# Nanobody variants against a bacterial thioredoxin family protein

The target is a bacterial thioredoxin family protein.

Target sequence: MNIGDPAPPFELPATDGTSHGLDGSLTAVVFTCNHCPYALAWHDRLLAVARDYDGRARMLLINPNDAERYPRDSAEAMRERVEGDGGWPVPYLRDESQAVARDFGAKTTPDVFVVDADGRLAYRGAPDSDYEDPSQDAAWLRGALDAVLAGEQPEPAETEPVGCSVKWSQ

Starting nanobody, numbered sequentially along the chain: EVQLVESGGGLVQPGGSLTLSCAASGSGFSDLDTAWYRQAPGKKRELVAGIFEGGPPDYMDSVKGRFTISRDNAKNSVYLQMNSLRAEDTAVYYCAAFRFVRGFTIYWGQGTLVTVSS

Backbone model:
Amino acid sequence: MNIGDPAPPFELPATDGTSHGLDGSLTAVVFTCNHCPYALAWHDRLLAVARDYDGRARMLLINPNDAERYPRDSAEAMRERVEGDGGWPVPYLRDESQAVARDFGAKTTPDVFVVDADGRLAYRGAPDSDYEDPSQDAAWLRGALDAVLAGEQPEPAETEPVGCSVKWSQ
Amino acid sequence: EVQLVESGGGLVQPGGSLTLSCAASGSGFSDLDTAWYRQAPGKKRELVAGIFEGGPPDYMDSVKGRFTISRDNAKNSVYLQMNSLRAEDTAVYYCAAFRFVRGFTIYWGQGTLVTVSS
């Protein structure tokens, strides 16, 4: 999937039993998991983005990993994590068939896809330039959201996704 | 608290092999996930291979089939067997251990240099 392409439609179950997909509003679709050090290092920055953009952009977090080989990524483990944190400001979705991850061309956890209100991909890549630096604030994702809200193209529109490989079923 | 010390780095020709070792000291190592990272000059540190609780070893694409991570909890040790080495594998290699429960903590070793050059 390339910048400007229509994003694939989807509906996925969240940890609270509700169903979510693209709805024609500006949405950050982020593939993530429960055990990847990159995903965990960026997690709080991603939730901060979700809080800061509430009412202007949505965020959907999707765990696509094979839960048979990686039980820490199971739907139950996802629910336990959200509940243990006292709730998240955004839905945490399970892509059990891995079809959504395949349709998006997700490569890593995390892998960030910003979909504009026309349903087109506006940004793809990492949240920011350095998962190891806790002072960073997801500046690439924030910049992409700000650009789209201003009717502009993100710059950069694409960065290298950095993370653990998505754990595909065998 | 866990302390990690790497060893086994050095100069090797392309196509050669090296085994890196990581000795852990302190308590609780067997409860932590573990990995090898590397940092080439001027680049960010990247995950090379990891052993995560409940799953098989995981590898970055460029090393899959050439590198093997293993751990021996009885010896508090982690190993990286590197075969078919290439010039682009030249980096400082770091052992890491980390915990995912109620926050995120990484323990880093000091690193061991691997140079692949003819």

Every structure and binding effect described here is a computed prediction, and none has been measured.

## The CDR3 aromatics

The first trial is Phe100Tyr, and its predicted effect is neutral. In the nanobody's CDR3, Phe100 lies against the target's His35, Pro37, Leu40 and Arg72. Tyrosine keeps only the Leu40 contact, and a salt bridge between framework Arg45 and target Glu132 also disappears. The contacts do not explain why these losses cost so little. The starting design remains the parent sequence, the best so far and the basis for the next trial.

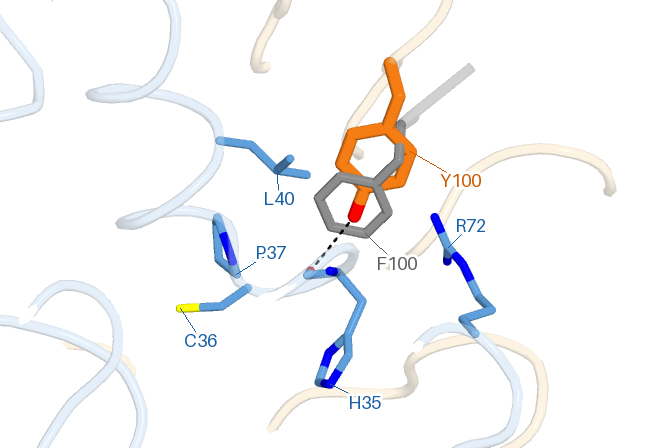
Phe100Tyr, with the old side chain in gray, the new one in orange, and target residues including His35, Pro37, Leu40 and Arg72 in blue. Dashes in these pictures mark polar contacts in a single prediction; the text counts only contacts that most of the models share.

Phe104Trp has a negative predicted effect. Phe104, also in CDR3, covers a nonpolar helical patch formed by the target's Pro37, Leu40 and Ala41. The larger indole may not fit there, but the variant cannot be placed reliably on the target, so this is only an inference.

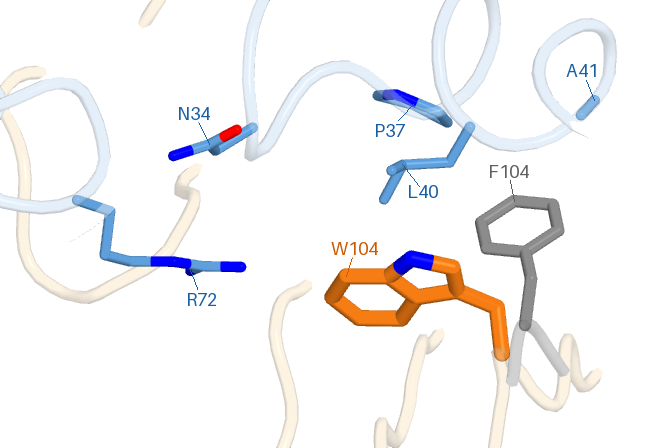
Phe104Trp laid onto the parent's pose, near target Pro37, Leu40 and Ala41.

## CDR2 and the neighboring loops

With Asp33Tyr + Pro56Tyr, the prediction is essentially unchanged. In the parent, CDR1 Asp33 forms a salt bridge with target Arg72, and CDR2 Pro56 rests against the target's loop residues Arg69 and Tyr70. Tyrosine cannot maintain that charge pair, and the variant's pose is too uncertain to show whether anything compensates. Neither mutation is kept.

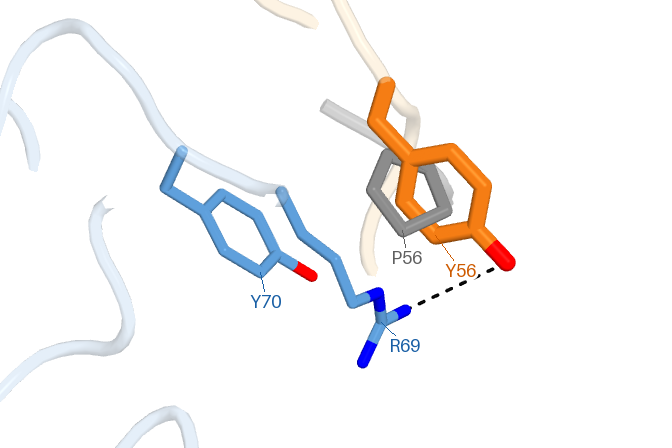
Pro56Tyr beside target Arg69 and Tyr70.

The predicted effect of Phe52Gln + Gly54Trp, both in CDR2, is negative. The Phe52 ring meets target His35 and Pro37, while Gly54 just grazes target Arg69, Tyr70 and Pro71. One mutation trades a ring for a flexible amide, and the other adds bulk beside the target loop. With no dependable model of the complex, this trial cannot separate their effects.

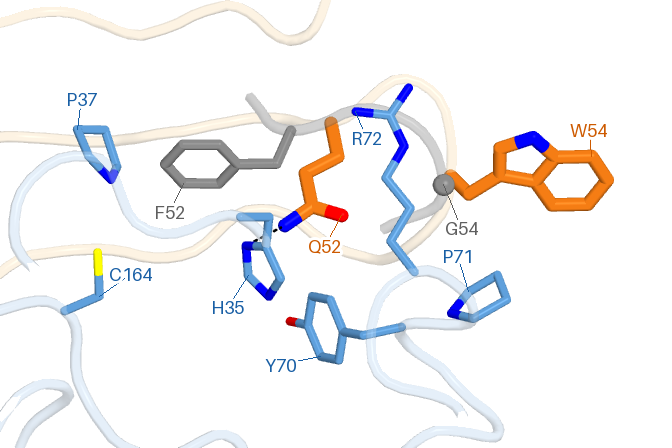
Phe52Gln + Gly54Trp, with target His35, Pro37 and the stretch from Tyr70 to Arg72.

Back in CDR3, Phe100Tyr + Phe104Val also comes out negative in the prediction. Both parent rings contact target Pro37 and Leu40. Since Phe100Tyr alone is neutral, suspicion falls on the valine, which may be too short to cover the patch, although the new contacts are unresolved.

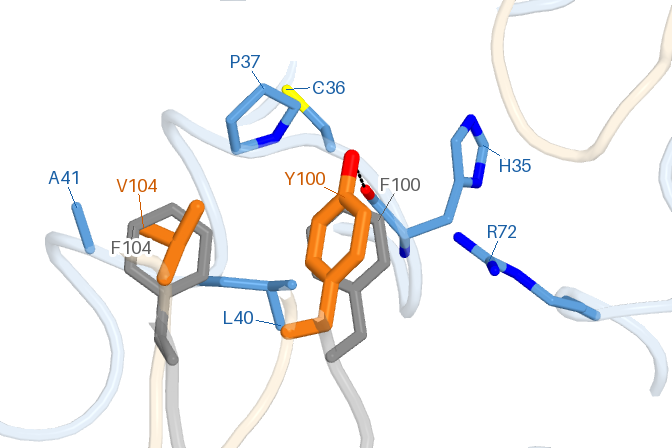
Phe100Tyr + Phe104Val near target His35, Pro37, Leu40 and Ala41.

Gly55Leu makes no appreciable predicted difference and is not retained. This CDR2 glycine has only glancing contact with target Arg69 and Tyr70. The position seems to tolerate a side chain without profiting from it, though where the leucine sits is unclear.

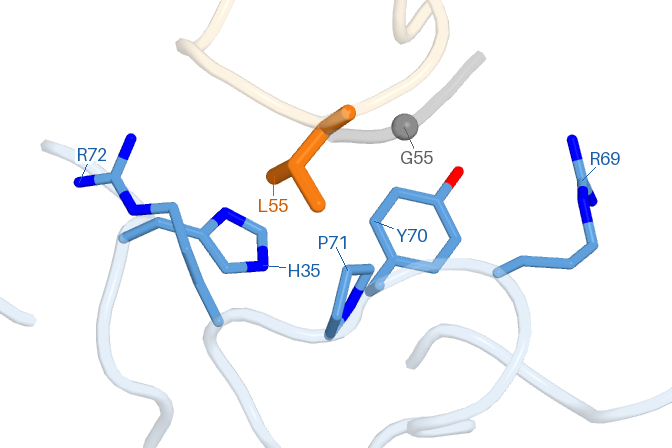
Gly55Leu alongside target His35 and the loop from Arg69 to Arg72.

For Pro57Tyr, the predicted effect is negative. Pro57 hardly reaches target Tyr70, so there is little direct contact to lose. Proline restricts the backbone and may help shape CDR2, but the variant yields no trustworthy pose to check that idea against.

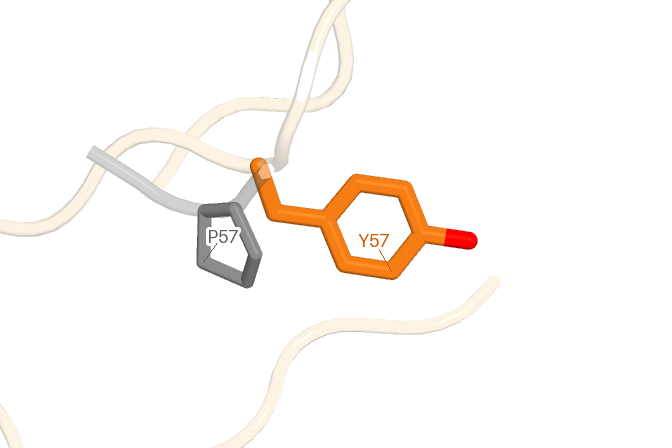
Pro57Tyr, with no target residue close enough to be drawn.

Gly54Trp on its own gives a negative predicted effect. The tryptophan is therefore unfavorable even without Phe52Gln. Its placement is uncertain, but glycine may suit this spot because space beside target Pro71 is limited, or because the CDR2 turn needs backbone angles that other residues adopt poorly.

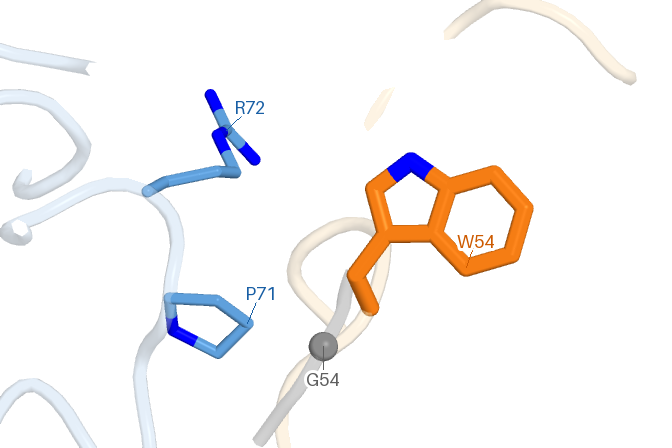
Gly54Trp next to target Pro71 and Arg72.

Combining Gly54Glu + Asp58Gln is likewise negative in the prediction. Asp58 in CDR2 lies against target Lys167 and forms a salt bridge with it, which neutral glutamine cannot reproduce. Either that loss or the new side chain at position 54 could be responsible, and no clear binding geometry emerges. The parent sequence is still the starting design.

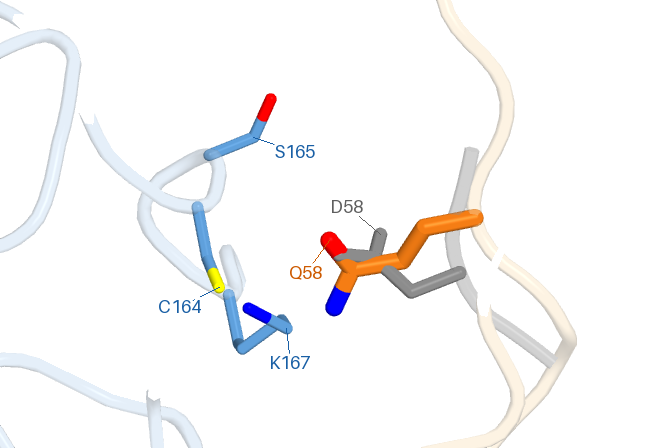
Asp58Gln with target Cys164, Ser165 and Lys167.

## Around target His35 and Pro37

Phe52Tyr has a large positive predicted effect, and the variant becomes the parent sequence. Tyrosine keeps the ring's contacts with target His35 and Pro37. Elsewhere, framework Leu47 gains contact with target Pro37, and CDR3 Phe100 reaches target Arg81. No hydrogen bond from the new hydroxyl to the target is evident, so the local contacts do not account for the gain. The nanobody may simply seat better as a whole.

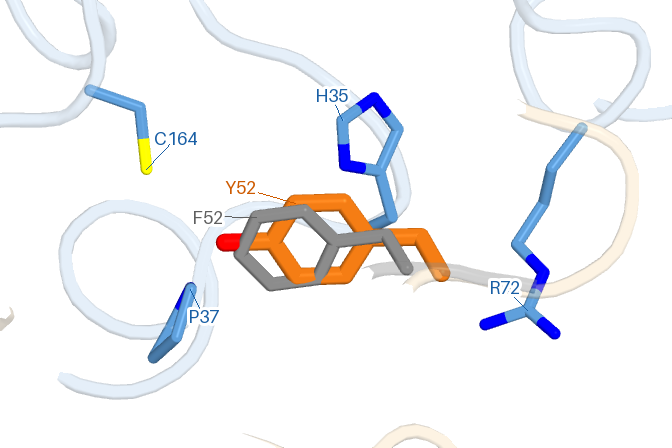
Phe52Tyr among target His35, Pro37, Arg72 and Cys164.

Against this new parent, Tyr52Val + Phe98Asn is neutral in the prediction. Val52 still touches target His35 but exchanges Pro37 for Arg72. In CDR3, Phe98 sits against target Pro37, whereas Asn98 only brushes Pro37 and Leu40. The nanobody's Glu53 also loses a salt bridge to target Arg72. The contacts do not explain this tolerance, but in this combination neither ring appears essential. The parent keeps Tyr52 and Phe98.

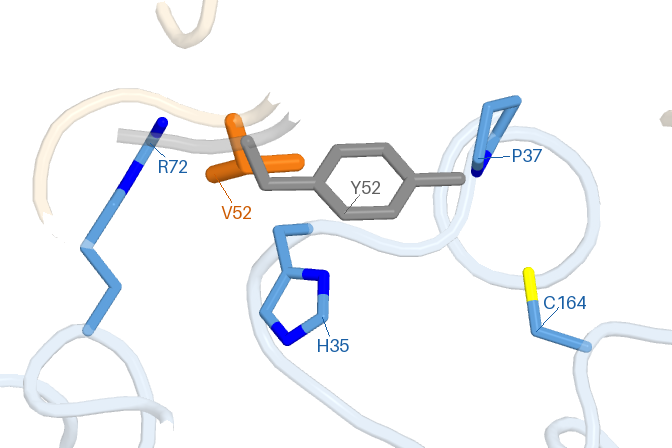
Tyr52Val with target His35, Pro37, Arg72 and Cys164.

Tyr52Gly produces a strongly negative predicted effect. It removes the side chain that meets target His35 and Pro37, and the complex no longer has a well-defined arrangement. Taken with the valine variant, this suggests that position 52 needs some packing bulk, though not necessarily a ring. Glycine may also loosen the loop.

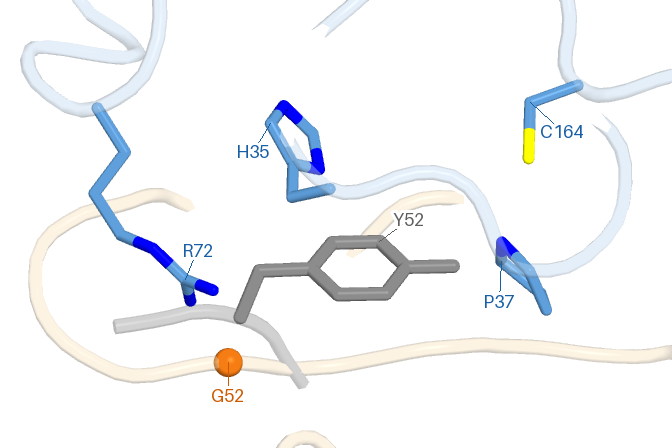
Tyr52Gly near target His35, Pro37, Arg72 and Cys164.

The prediction for Asp33Gly + Phe104Met is strongly negative too. Glycine gives up the salt bridge to target Arg72, while flexible methionine replaces the flat ring over target Pro37, Leu40 and Ala41. Either could be costly, and without a credible pose or the single mutations the loss cannot be apportioned.

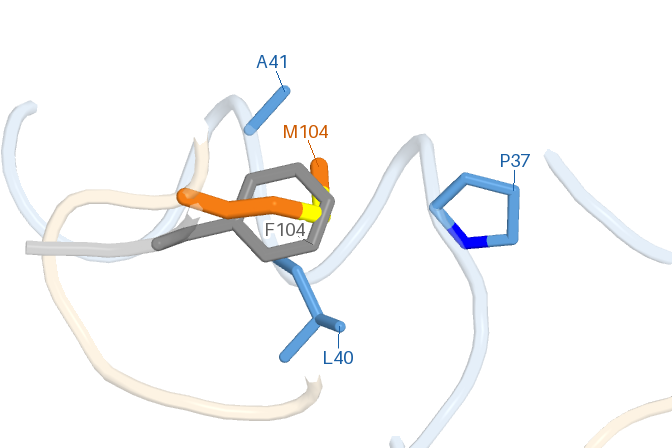
Phe104Met beside target Pro37, Leu40 and Ala41.

## The flanking target loops and helical surface

Pro56Phe carries a large negative predicted effect. Proline sits against target Arg69 and Tyr70, and the phenylalanine cannot be located with any certainty. A simple ban on aromatics would not fit, because tyrosine here is neutral alongside Asp33Tyr in the starting design. The cost may depend on the surrounding sequence.

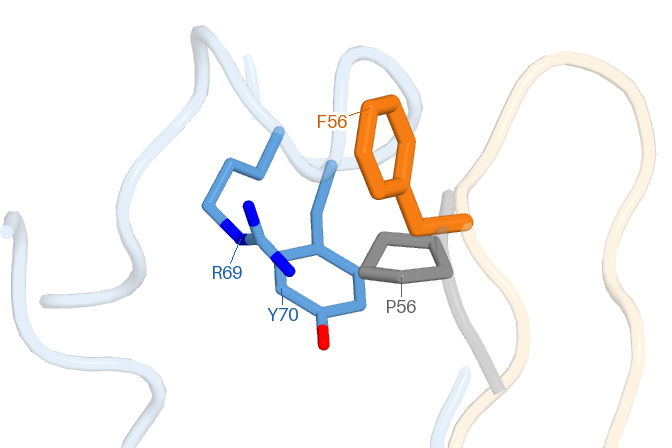
Pro56Phe next to target Arg69 and Tyr70.

For Gly54Asp + Arg102Asn, the computed effect is negative. Gly54 skims target Arg69 and Pro71, whereas Asp54 leans against Arg72, and the nanobody's Tyr52 loses contact with target Pro37. In CDR3, Arg102 makes marginal contact with target Asp85, and asparagine finds no steady partner. A disturbed CDR2 would agree with the other substitutions at position 54, but Arg102Asn may contribute.

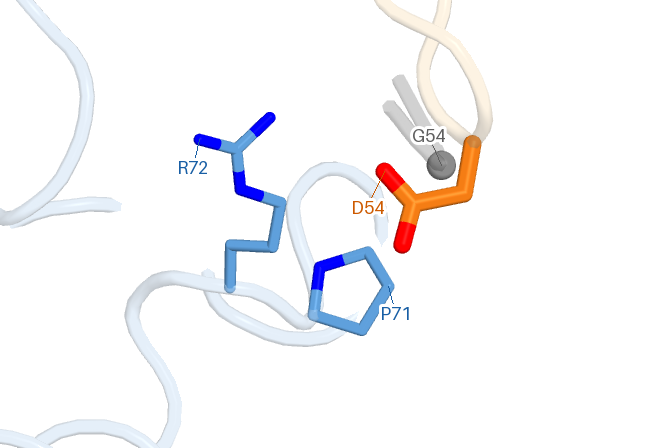
Gly54Asp with target Pro71 and Arg72.

Ser30Arg + Phe100Tyr gives a strongly positive predicted effect, and both mutations join Tyr52 in the parent sequence. Position 30, in CDR1, has no persistent target contact as either serine or arginine. Phe100 touches target Leu40 and Arg81, whereas Tyr100 lies along Leu40, His43 and Asp44 and hydrogen-bonds to Asp44. The salt bridge from nanobody Glu53 to target Arg72 is lost.

Tyrosine plausibly suits this helical surface by offering a ring to the leucine and a hydroxyl to the carboxylate. Yet Phe100Tyr is neutral in the starting design, where that hydrogen bond is absent. Its value may depend on Tyr52 or Arg30, and an indirect contribution from the arginine cannot be excluded, so the credit belongs to the pair.

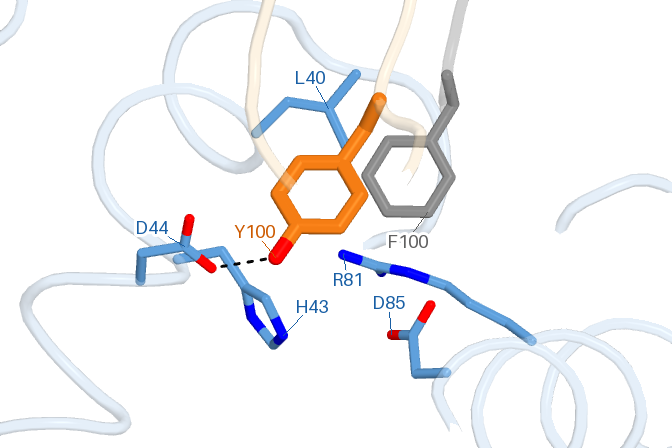
Phe100Tyr among target Leu40, His43, Asp44, Arg81 and Asp85.

With Tyr52Phe + Asp58Leu, the predicted effect is strongly negative, and the parent stands. The ring beside target His35 and Pro37 loses its hydroxyl, reversing an earlier favorable change, and leucine cannot pair with the charge of target Lys167. The variant has no reliable bound model, and the leucine's share of the loss is unknown.

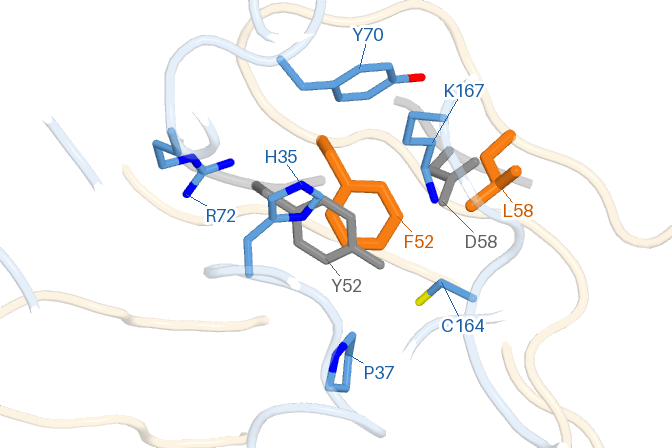
Tyr52Phe + Asp58Leu with target residues including His35, Pro37 and Lys167.

## The whole interface

The best design in the series carries Ser30Arg + Phe52Tyr + Phe100Tyr. Its predicted binding is far better than that of the start, and its interface is modelled with confidence.

Final sequence: EVQLVESGGGLVQPGGSLTLSCAASGSGFRDLDTAWYRQAPGKKRELVAGIYEGGPPDYMDSVKGRFTISRDNAKNSVYLQMNSLRAEDTAVYYCAAFRYVRGFTIYWGQGTLVTVSS

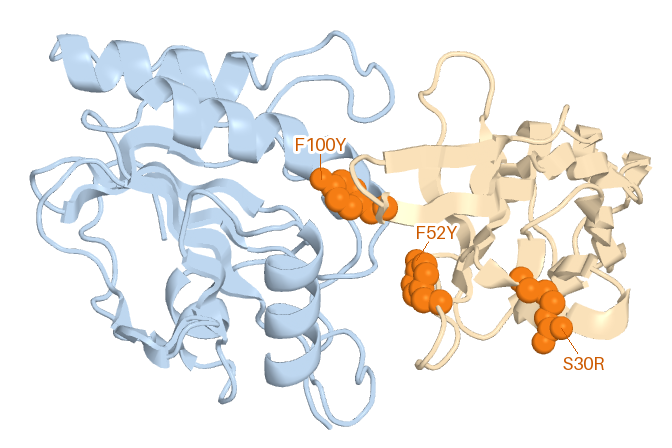
The final complex, with the target in pale blue, the nanobody in pale orange, and side chains that differ from the start as orange spheres.

The predictions favor a binder that covers the target's nonpolar patch at Pro37, Leu40 and Ala41 with hydrophobic side chains. Here the nanobody's Leu47, Tyr52, Phe98 and Phe104 converge on target Pro37, and Leu47 also makes a backbone hydrogen bond to target Tyr38. Tyrosine is preferred over phenylalanine at position 52. In the company of Tyr52 and Arg30, tyrosine is also favored at position 100, where it reaches target Asp44.

Around that center, the best model matches charges: nanobody Asp33 with target Arg72, Asp58 with target Lys167, and framework Arg45 with target Glu132, although no single mutation tests these pairs. In CDR2, the predictions favor keeping Gly54, Pro57 and Pro56, the last resting on target Tyr70.

The clearest changes to avoid are glycine at 52, tryptophan at 54 or 104, phenylalanine at 56 and tyrosine at 57. Acidic residues at 54, valine or methionine at 104, glycine at 33 and uncharged residues at 58 also look unfavorable for predicted binding, but that evidence comes only from paired mutations.